The target was hemoglobin from Actinomycetota.

Target sequence: MSDPTIYEFIGGGDTLRGLAEAHYRRCTTDPVLRQVFGTEPRPEHAVHLADWLGEVFGGPATYTEKHGGHEALLLHHAGKHITEDQRAAFVRAFAEAADEVGVPGDEHLRARLTSYLEWGTAIAKDVSQATPADISSTDPVPKWGWDEKDSPA

Starting binder sequence: GPLSPEDKAELERLARRRARYPPTITIFMNEEGNVSIIMMEYNRKGYAVPFTLDIYRSVEEALRALR

This is the structural model for those sequences.
């Protein structure tokens, strides 16, 4: 049996949905994060985040198939002018949500989750400073595994 | 203003030369004229090898850095 993906190890789609819901609740209540996510909760945001993270961590290609893929993710951020405080709050809220829903405390897993969140939100923050007209992508959703420094070929 | 097609193509060509595997590359300019280059390589299993986000103050700075 091959090693599990992060998706499989963390508990698959059900775990990611619970995590995304707990995270989004924090995004809509925290004074810093409300500036980006507004005051009105929208359940589809948690579903989209869960599907994105599922695909990123080696699960089904749901975001690509149902939500417009990598380009749509980037376009959702264009023009929002996300600040560093908002980016950092998002990452902290994710770690808190993971604790709330009982994501395994395995240090390697947690480090890989944090590593992706730091990297992905840095890109989102940067994209948020561009207009939609400047954003296009035919690239796949990034796929994130256990090894930060896997050797190519 | 928007990144010219010619500059975008040259930046992509220069960034691609630095990759050890076929990369994905996203290049855009923000409203202040800064140029962002996001390059992602993938190992043999198809997993991303993380890269530092590169932000340059201008197209010329980006070209100089990659040449």

All structures and binding effects described here were computed, and none was measured.

## Mutant 1: F28R, F51Y and T52V

Binder F28, on the first strand, lay against target D126, V127, A130 and I135. On the third strand, F51 grazed target W119 and T52 had no consistent partner. The mutant was inferior by the score and could not be placed reliably on the target. A charged arginine may have suited the largely nonpolar patch around F28 poorly, but the three effects could not be separated.

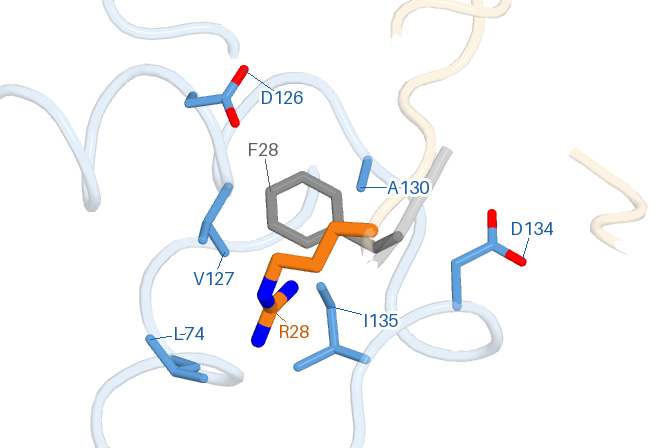
F28R, overlaid on the earlier pose, with the old side chain in gray, the new one in orange and target residues, including D126, V127, A130 and I135, in blue. Throughout, dashed lines are the polar contacts of just the one model drawn; the text counts only contacts that most of the models share.

## Mutant 2: F28V, S36G and L53Q

These substitutions spanned the binder's three strands. F28 covered the target patch around V127, S36 hydrogen-bonded to target D126, and L53 rested on target A122. Predicted binding was reduced, and the model settled on no dependable arrangement. Losing a ring, a hydroxyl and a nonpolar side chain together plausibly removed too much support.

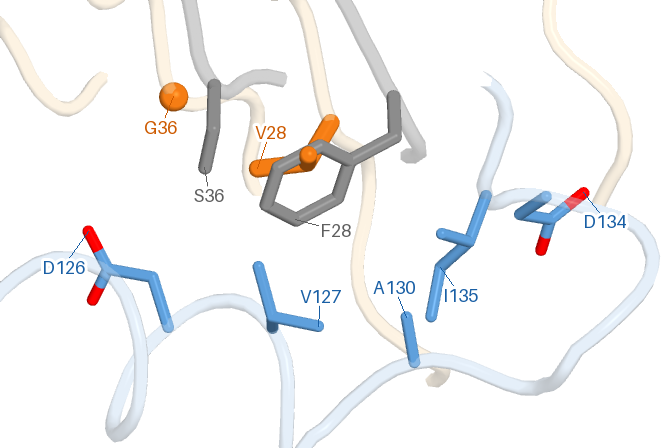
F28V and S36G with target D126, V127, A130 and I135.

## Mutant 3: F28L, E31D and R44K

Alongside F28, two binder loop residues changed. E31 had hydrogen-bonded to target H81, paired backbones with Q129 and touched T131, while R44 had leaned on target A153. Although each substitution was conservative, the mutant was inferior by the score. Its position on the target was uncertain, so contacts could not identify the cause.

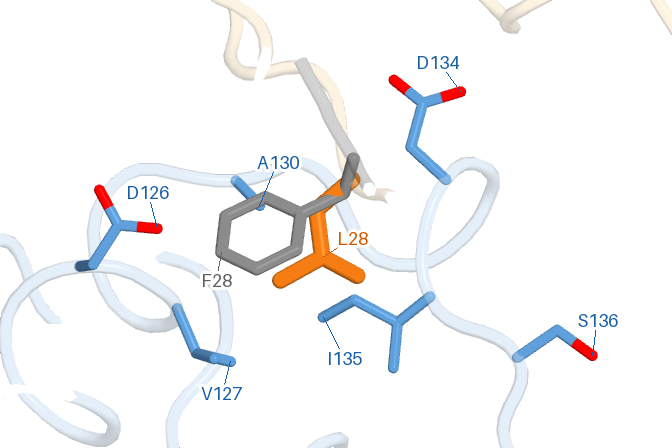
F28L beside target D126, V127, A130 and I135.

## Mutant 4: A48V

A48, in a binder loop, formed a backbone-to-backbone hydrogen bond with target K143. Valine improved predicted binding, and this mutant became the parent sequence. V48 kept the bond and added packing against target P142, probably because its branched side chain reached nonpolar surface that a methyl group could not. Binder T26 also gained a hydrogen bond to target S137, while binder Y21 and N43 gave up some contacts with the target's tail.

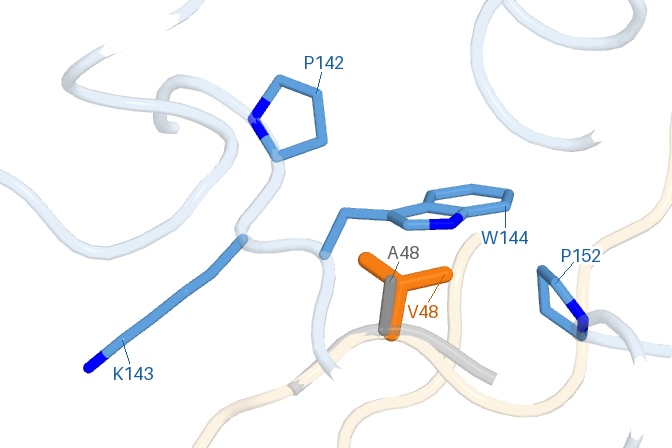
A48V near target P142, K143 and W144.

## Mutant 5: E31R

Binder E31 held target H81 and the Q129 backbone through hydrogen bonds and touched T131. By the score, arginine was inferior to the parent sequence. R31 merely lay against H81, and binder T24 and T26 lost contacts with target P140 and S137, respectively. The longer, oppositely charged side chain apparently did not fit where glutamate had.

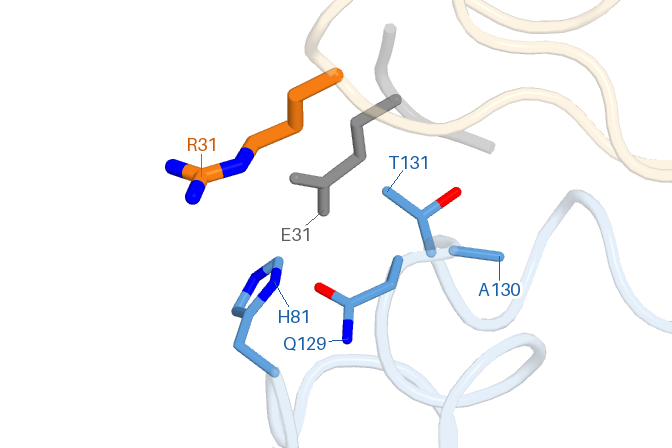
E31R with target H81, Q129, A130 and T131.

## Mutant 6: F28Y

This substitution added a hydroxyl to the binder ring that covered target D126, V127, A130 and I135. Predicted binding was reduced. Y28 retained all those contacts, reached target D134 and hydrogen-bonded to D126, so the contacts alone did not explain the result. Sheltering a polar group from water may have cost more than the new bond returned.

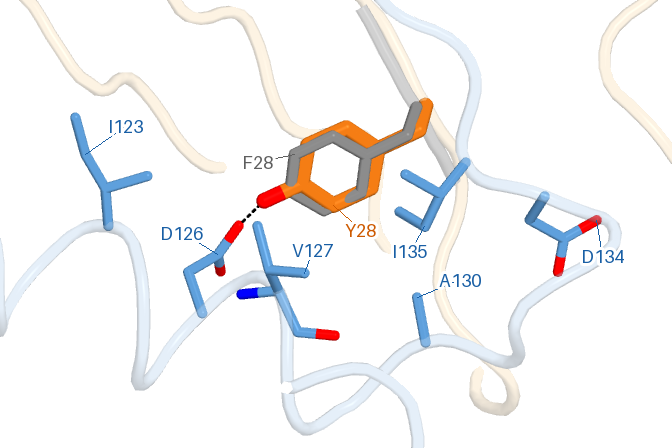
F28Y among target D126, V127, A130, D134 and I135.

## Mutant 7: V49A, F51H and L53E

Along the binder's third strand, V49 touched target K149, F51 met W119 and P152, and L53 lay on D126. The mutant was far inferior by the score, with no trustworthy placement. All three substitutions reduced nonpolar character, and glutamate would have brought a negative charge near target D126. Any of these could have contributed.

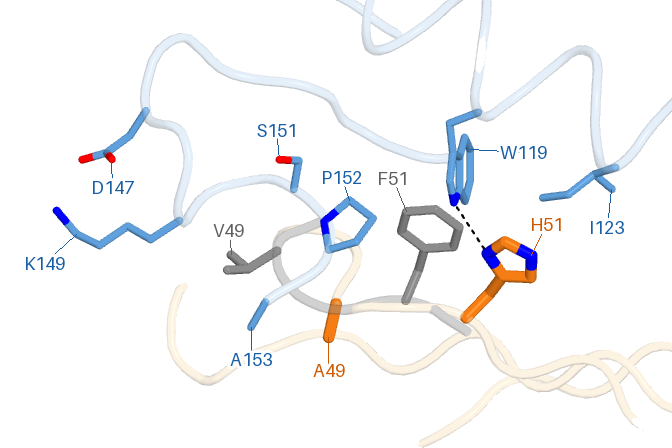
V49A and F51H near target W119, K149 and P152.

## Mutant 8: N30T

N30, on the binder's first strand, contacted target Q129 and A130. The threonine mutant was superior by the score and replaced the parent sequence. T30 touched only Q129, and the gains lay elsewhere: binder R44 formed a salt bridge with target D150, V48 reached target W144, and V49 reached target E148. Threonine's preference for strands may have steadied the sheet, though the local contacts offered no explanation.

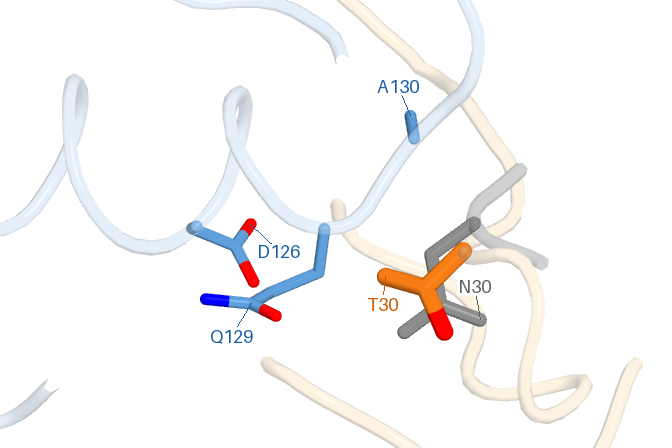
N30T beside target D126, Q129 and A130.

## Mutant 9: L53K

Binder L53 lay across A122 and D126 on a target helix. With lysine there, predicted binding was greatly reduced. K53 made a salt bridge with D126 but left A122, and binder S36 lost its own hydrogen bond to D126. Binder M40 and R44 also lost contacts, with target D139 and D150. An ion pair seemed a poor substitute for nonpolar packing, in keeping with the earlier mutants carrying glutamine or glutamate here.

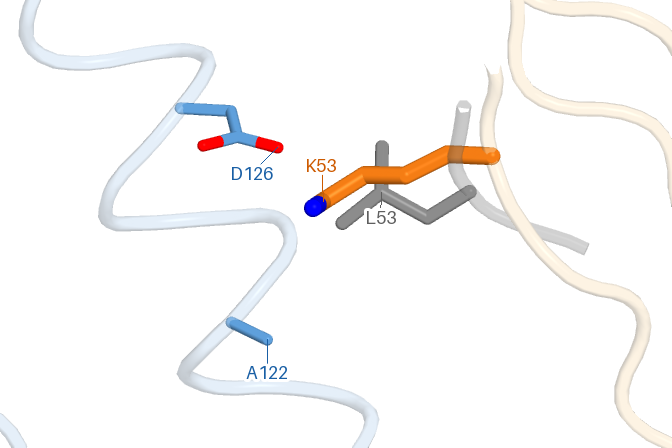
L53K with target A122 and D126.

## Mutant 10: S36T

S36, on the binder's second strand, hydrogen-bonded to target D126. Threonine proved inferior by the score. T36 kept the bond and also pressed against D126. Other binder contacts shifted, with M40 reaching target H70, Y42 reaching P140, L53 reaching I123 and V49 leaving E148. These changes gave no clear cause, but the extra methyl group may have crowded a site that suited serine.

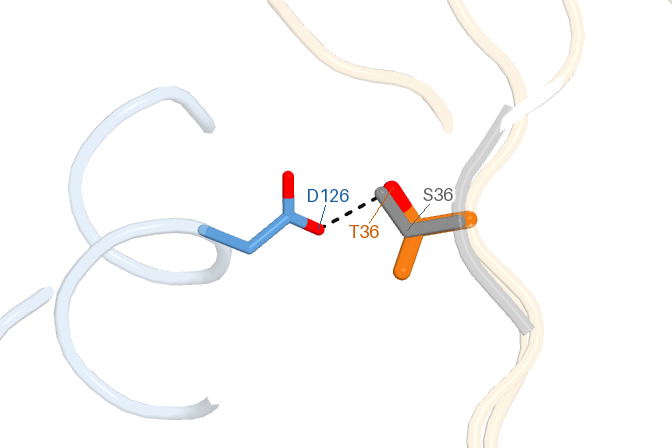
S36T facing target D126.

## Mutant 11: P50G

P50, in the binder's third strand, only brushed target E148. Predicted binding was improved by glycine, which was carried into the parent sequence. G50 had no lasting target contact, but its neighbor F51 now packed against target W144. The mutant came out ahead despite losing the contact of binder M40 with target D139 and the salt bridge of binder R44 with target D150. Removing proline's backbone constraint may have let the strand settle.

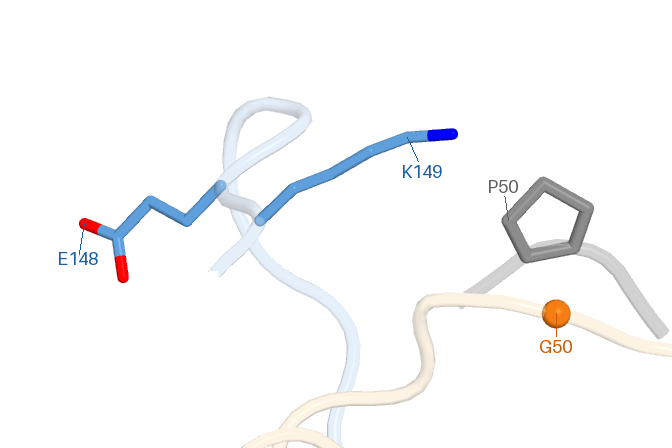
P50G near target E148 and K149.

## Mutant 12: E31Y

In the parent sequence, binder E31 hydrogen-bonded to target H81 and the Q129 backbone and rested on A130 and T131. Tyrosine reduced predicted binding. Y31 preserved the backbone bond and lay against H81 and Q129, and binder F28 gained target D134. However, the H81 hydrogen bond and this position's packing on A130 and T131 disappeared. As with arginine, a bulkier side chain apparently could not reproduce glutamate's fit.

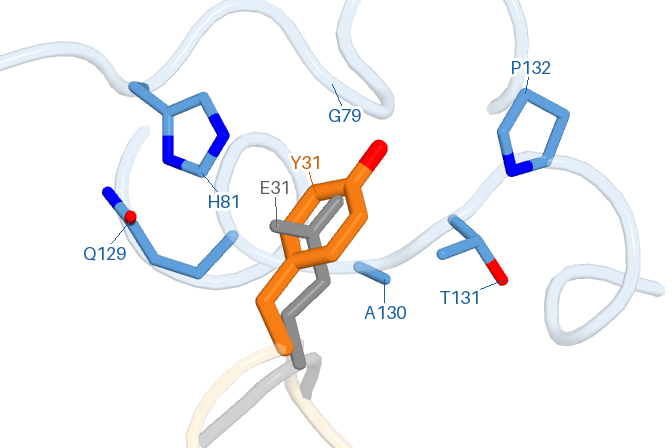
E31Y among target H81, Q129, A130 and T131.

## Mutant 13: S36H

Histidine replaced the small binder serine that bonded to target D126. This mutant was far inferior by the score. H36 still bonded to D126 and packed against it, but the binder shifted on the target. Binder Y47 and V48 picked up contacts, while T26 and E31 lost their hydrogen bonds to target D139 and H81, and T30 left target Q129. Taken with threonine, this suggested little spare room at position 36.

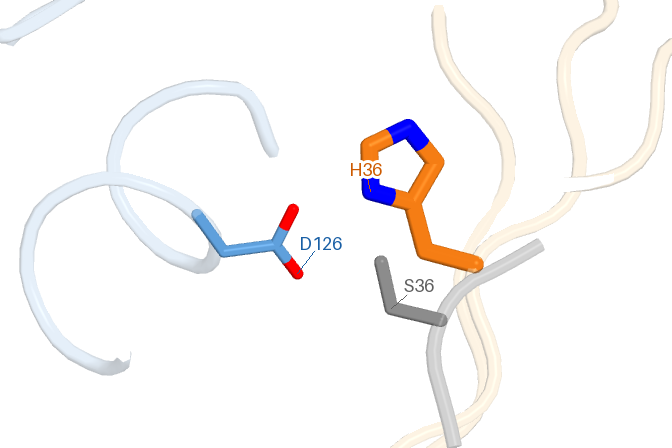
S36H next to target D126.

## Mutant 14: M40I

M40, on the binder's second strand, packed against target W119. Predicted binding was reduced with isoleucine, although I40 still touched W119. Binder Y42, V48 and F51 each found a new partner, but T26 lost its bond to target D139, I38 left target I123, and F51 left target W144. A stiff, branched side chain may have disturbed neighbors that flexible methionine accommodated.

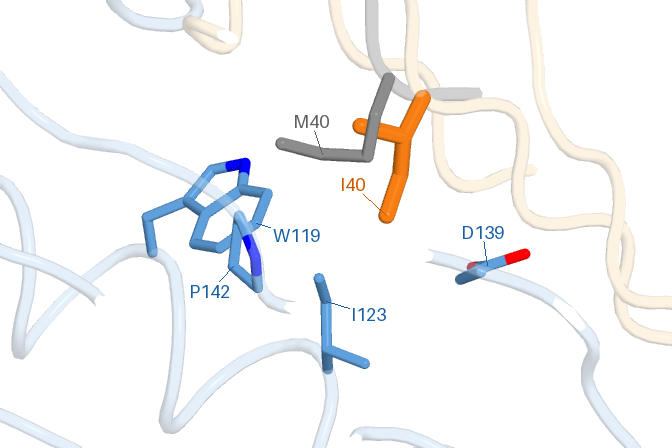
M40I with target W119, I123, D139 and P142.

## Mutant 15: F28K

Lysine took the place of the binder ring spanning target D126, V127, A130 and I135. The result was a large reduction in predicted binding. K28 formed a salt bridge with D126 and still touched V127, but no longer reached A130 or I135. Binder T26 lost its bond to target D139, and binder I55 came away from D126. As at position 53, pairing with the aspartate did not appear to repay the lost nonpolar coverage.

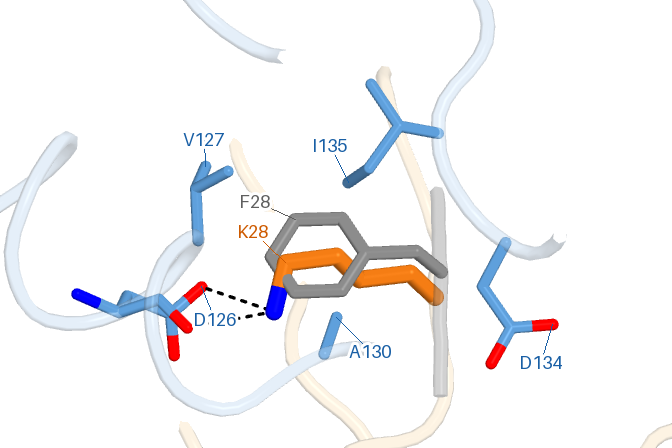
F28K beside target D126, V127, A130 and I135.

## Mutant 16: I25K, M40W and N43G

Binder M40 rested on target W119, whereas I25 on the first strand and N43 in a loop made only glancing contact with target D139 and D150, respectively. By the score, the combination was far inferior. W40 touched target H70 as well as W119, K25 and G43 stayed marginal, and binder T24 lost a hydrogen bond to target D139. Tryptophan's bulk, the new charge or a looser loop could each have been responsible.

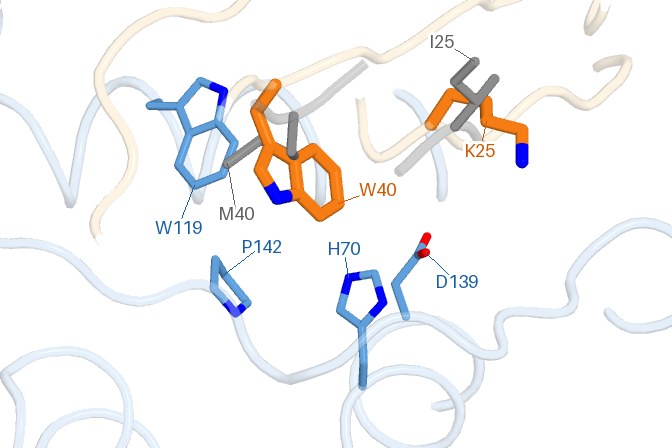
M40W and I25K with target H70, W119, D139 and P142.

## Mutant 17: R20S, Y47F and F51Y

In the binder's loops, R20 skimmed target P152 and Y47 lay along target K143, W144 and G145. F51 contacted target W119 and W144. The mutant was superior by the score, and all three substitutions entered the parent sequence.

Each new residue kept its predecessor's contacts. Binder M40 gained target P142, and binder N43 and R44 bonded to the backbones of target E148 and S151, while T24 lost its bond to target D139. Preserving both rings may have allowed a closer fit to the target's tail, but no substitution could be credited alone. F51Y had also appeared in mutant 1, so it was evidently tolerated in at least this context.

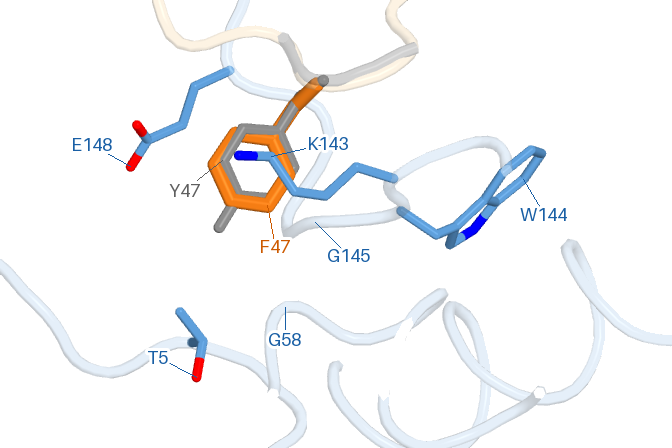
Y47F alongside target K143, W144, G145 and E148.

## Mutant 18: E31A

Binder E31 now paired backbones with target Q129 and packed on A130 and T131, without the earlier bond to H81. Shortening it to alanine reduced predicted binding. Only the backbone bond remained. Arginine and tyrosine had also lost T131, which suggested that glutamate's fit along this edge of the site mattered beyond its bond to H81.

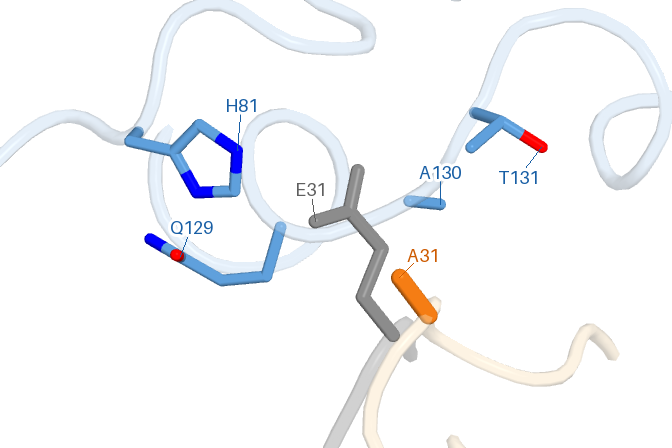
E31A near target H81, Q129, A130 and T131.

## Mutant 19: Y21H

Y21, in a binder loop, hydrogen-bonded to the backbone of target D150 and packed against P152. Histidine was far inferior by the score. H21 held no stable target contact, binder N43 lost its interactions with target E148 and D150, and binder E31 left target A130. Tyrosine's longer reach and larger ring probably helped hold the target's tail in place.

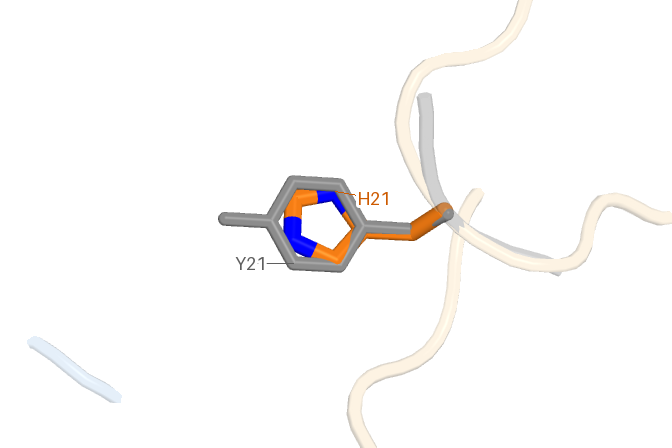
Y21H, with the earlier binder overlaid on the new pose and no target residue near enough to be drawn.

## The resulting design

The best design was mutant 17, carrying R20S, N30T, Y47F, A48V, P50G and F51Y. It was far superior to the starting binder by the score, and its interface was predicted with confidence.

Final binder sequence: GPLSPEDKAELERLARRRASYPPTITIFMTEEGNVSIIMMEYNRKGFVVGYTLDIYRSVEEALRALR

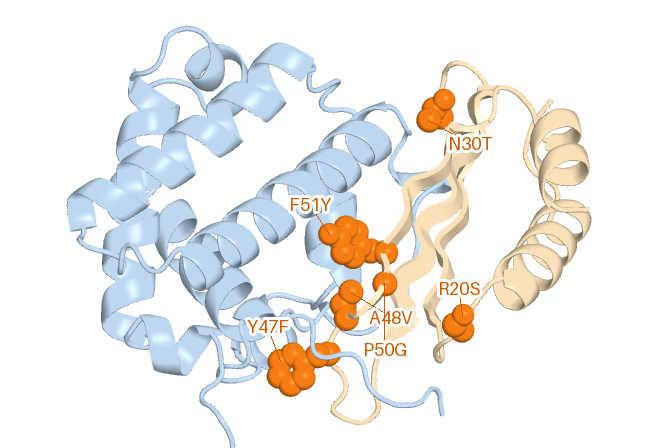
The whole final complex, with the target in pale blue, the binder in pale orange and side chains that differ from the start as orange spheres.

## What the predictions favored

Against the target helix running through W119 to Q129, the predictions favored a mostly nonpolar binder sheet. Phenylalanine was preferred at binder position 28, covering target D126, V127, A130 and I135. Leucine suited position 53 over target A122, I123 and D126, and flexible methionine suited position 40 against target W119 and P142, with binder I38 and I55 adding packing. Target D126 was best served by a small serine at binder position 36. At the edge, binder T30 and E31 fitted along target Q129 to T131, and binder T26 bonded to target D139.

Along the target's tail, the predictions favored aromatic rings at binder positions 47 and 51, both touching target W144, and valine at 48, which combined packing on target P142 with a backbone bond to K143. Glycine was preferred to proline at binder position 50, and tyrosine to histidine at 21, facing target D150 and P152.

The predictions argued against trading nonpolar packing at binder position 28 or 53 for a salt bridge with target D126. They also disfavored adding a hydroxyl to F28, enlarging S36, branching M40 and replacing E31. An extra hydrogen bond or contact did not by itself improve predicted binding, and it often came with losses elsewhere in the interface.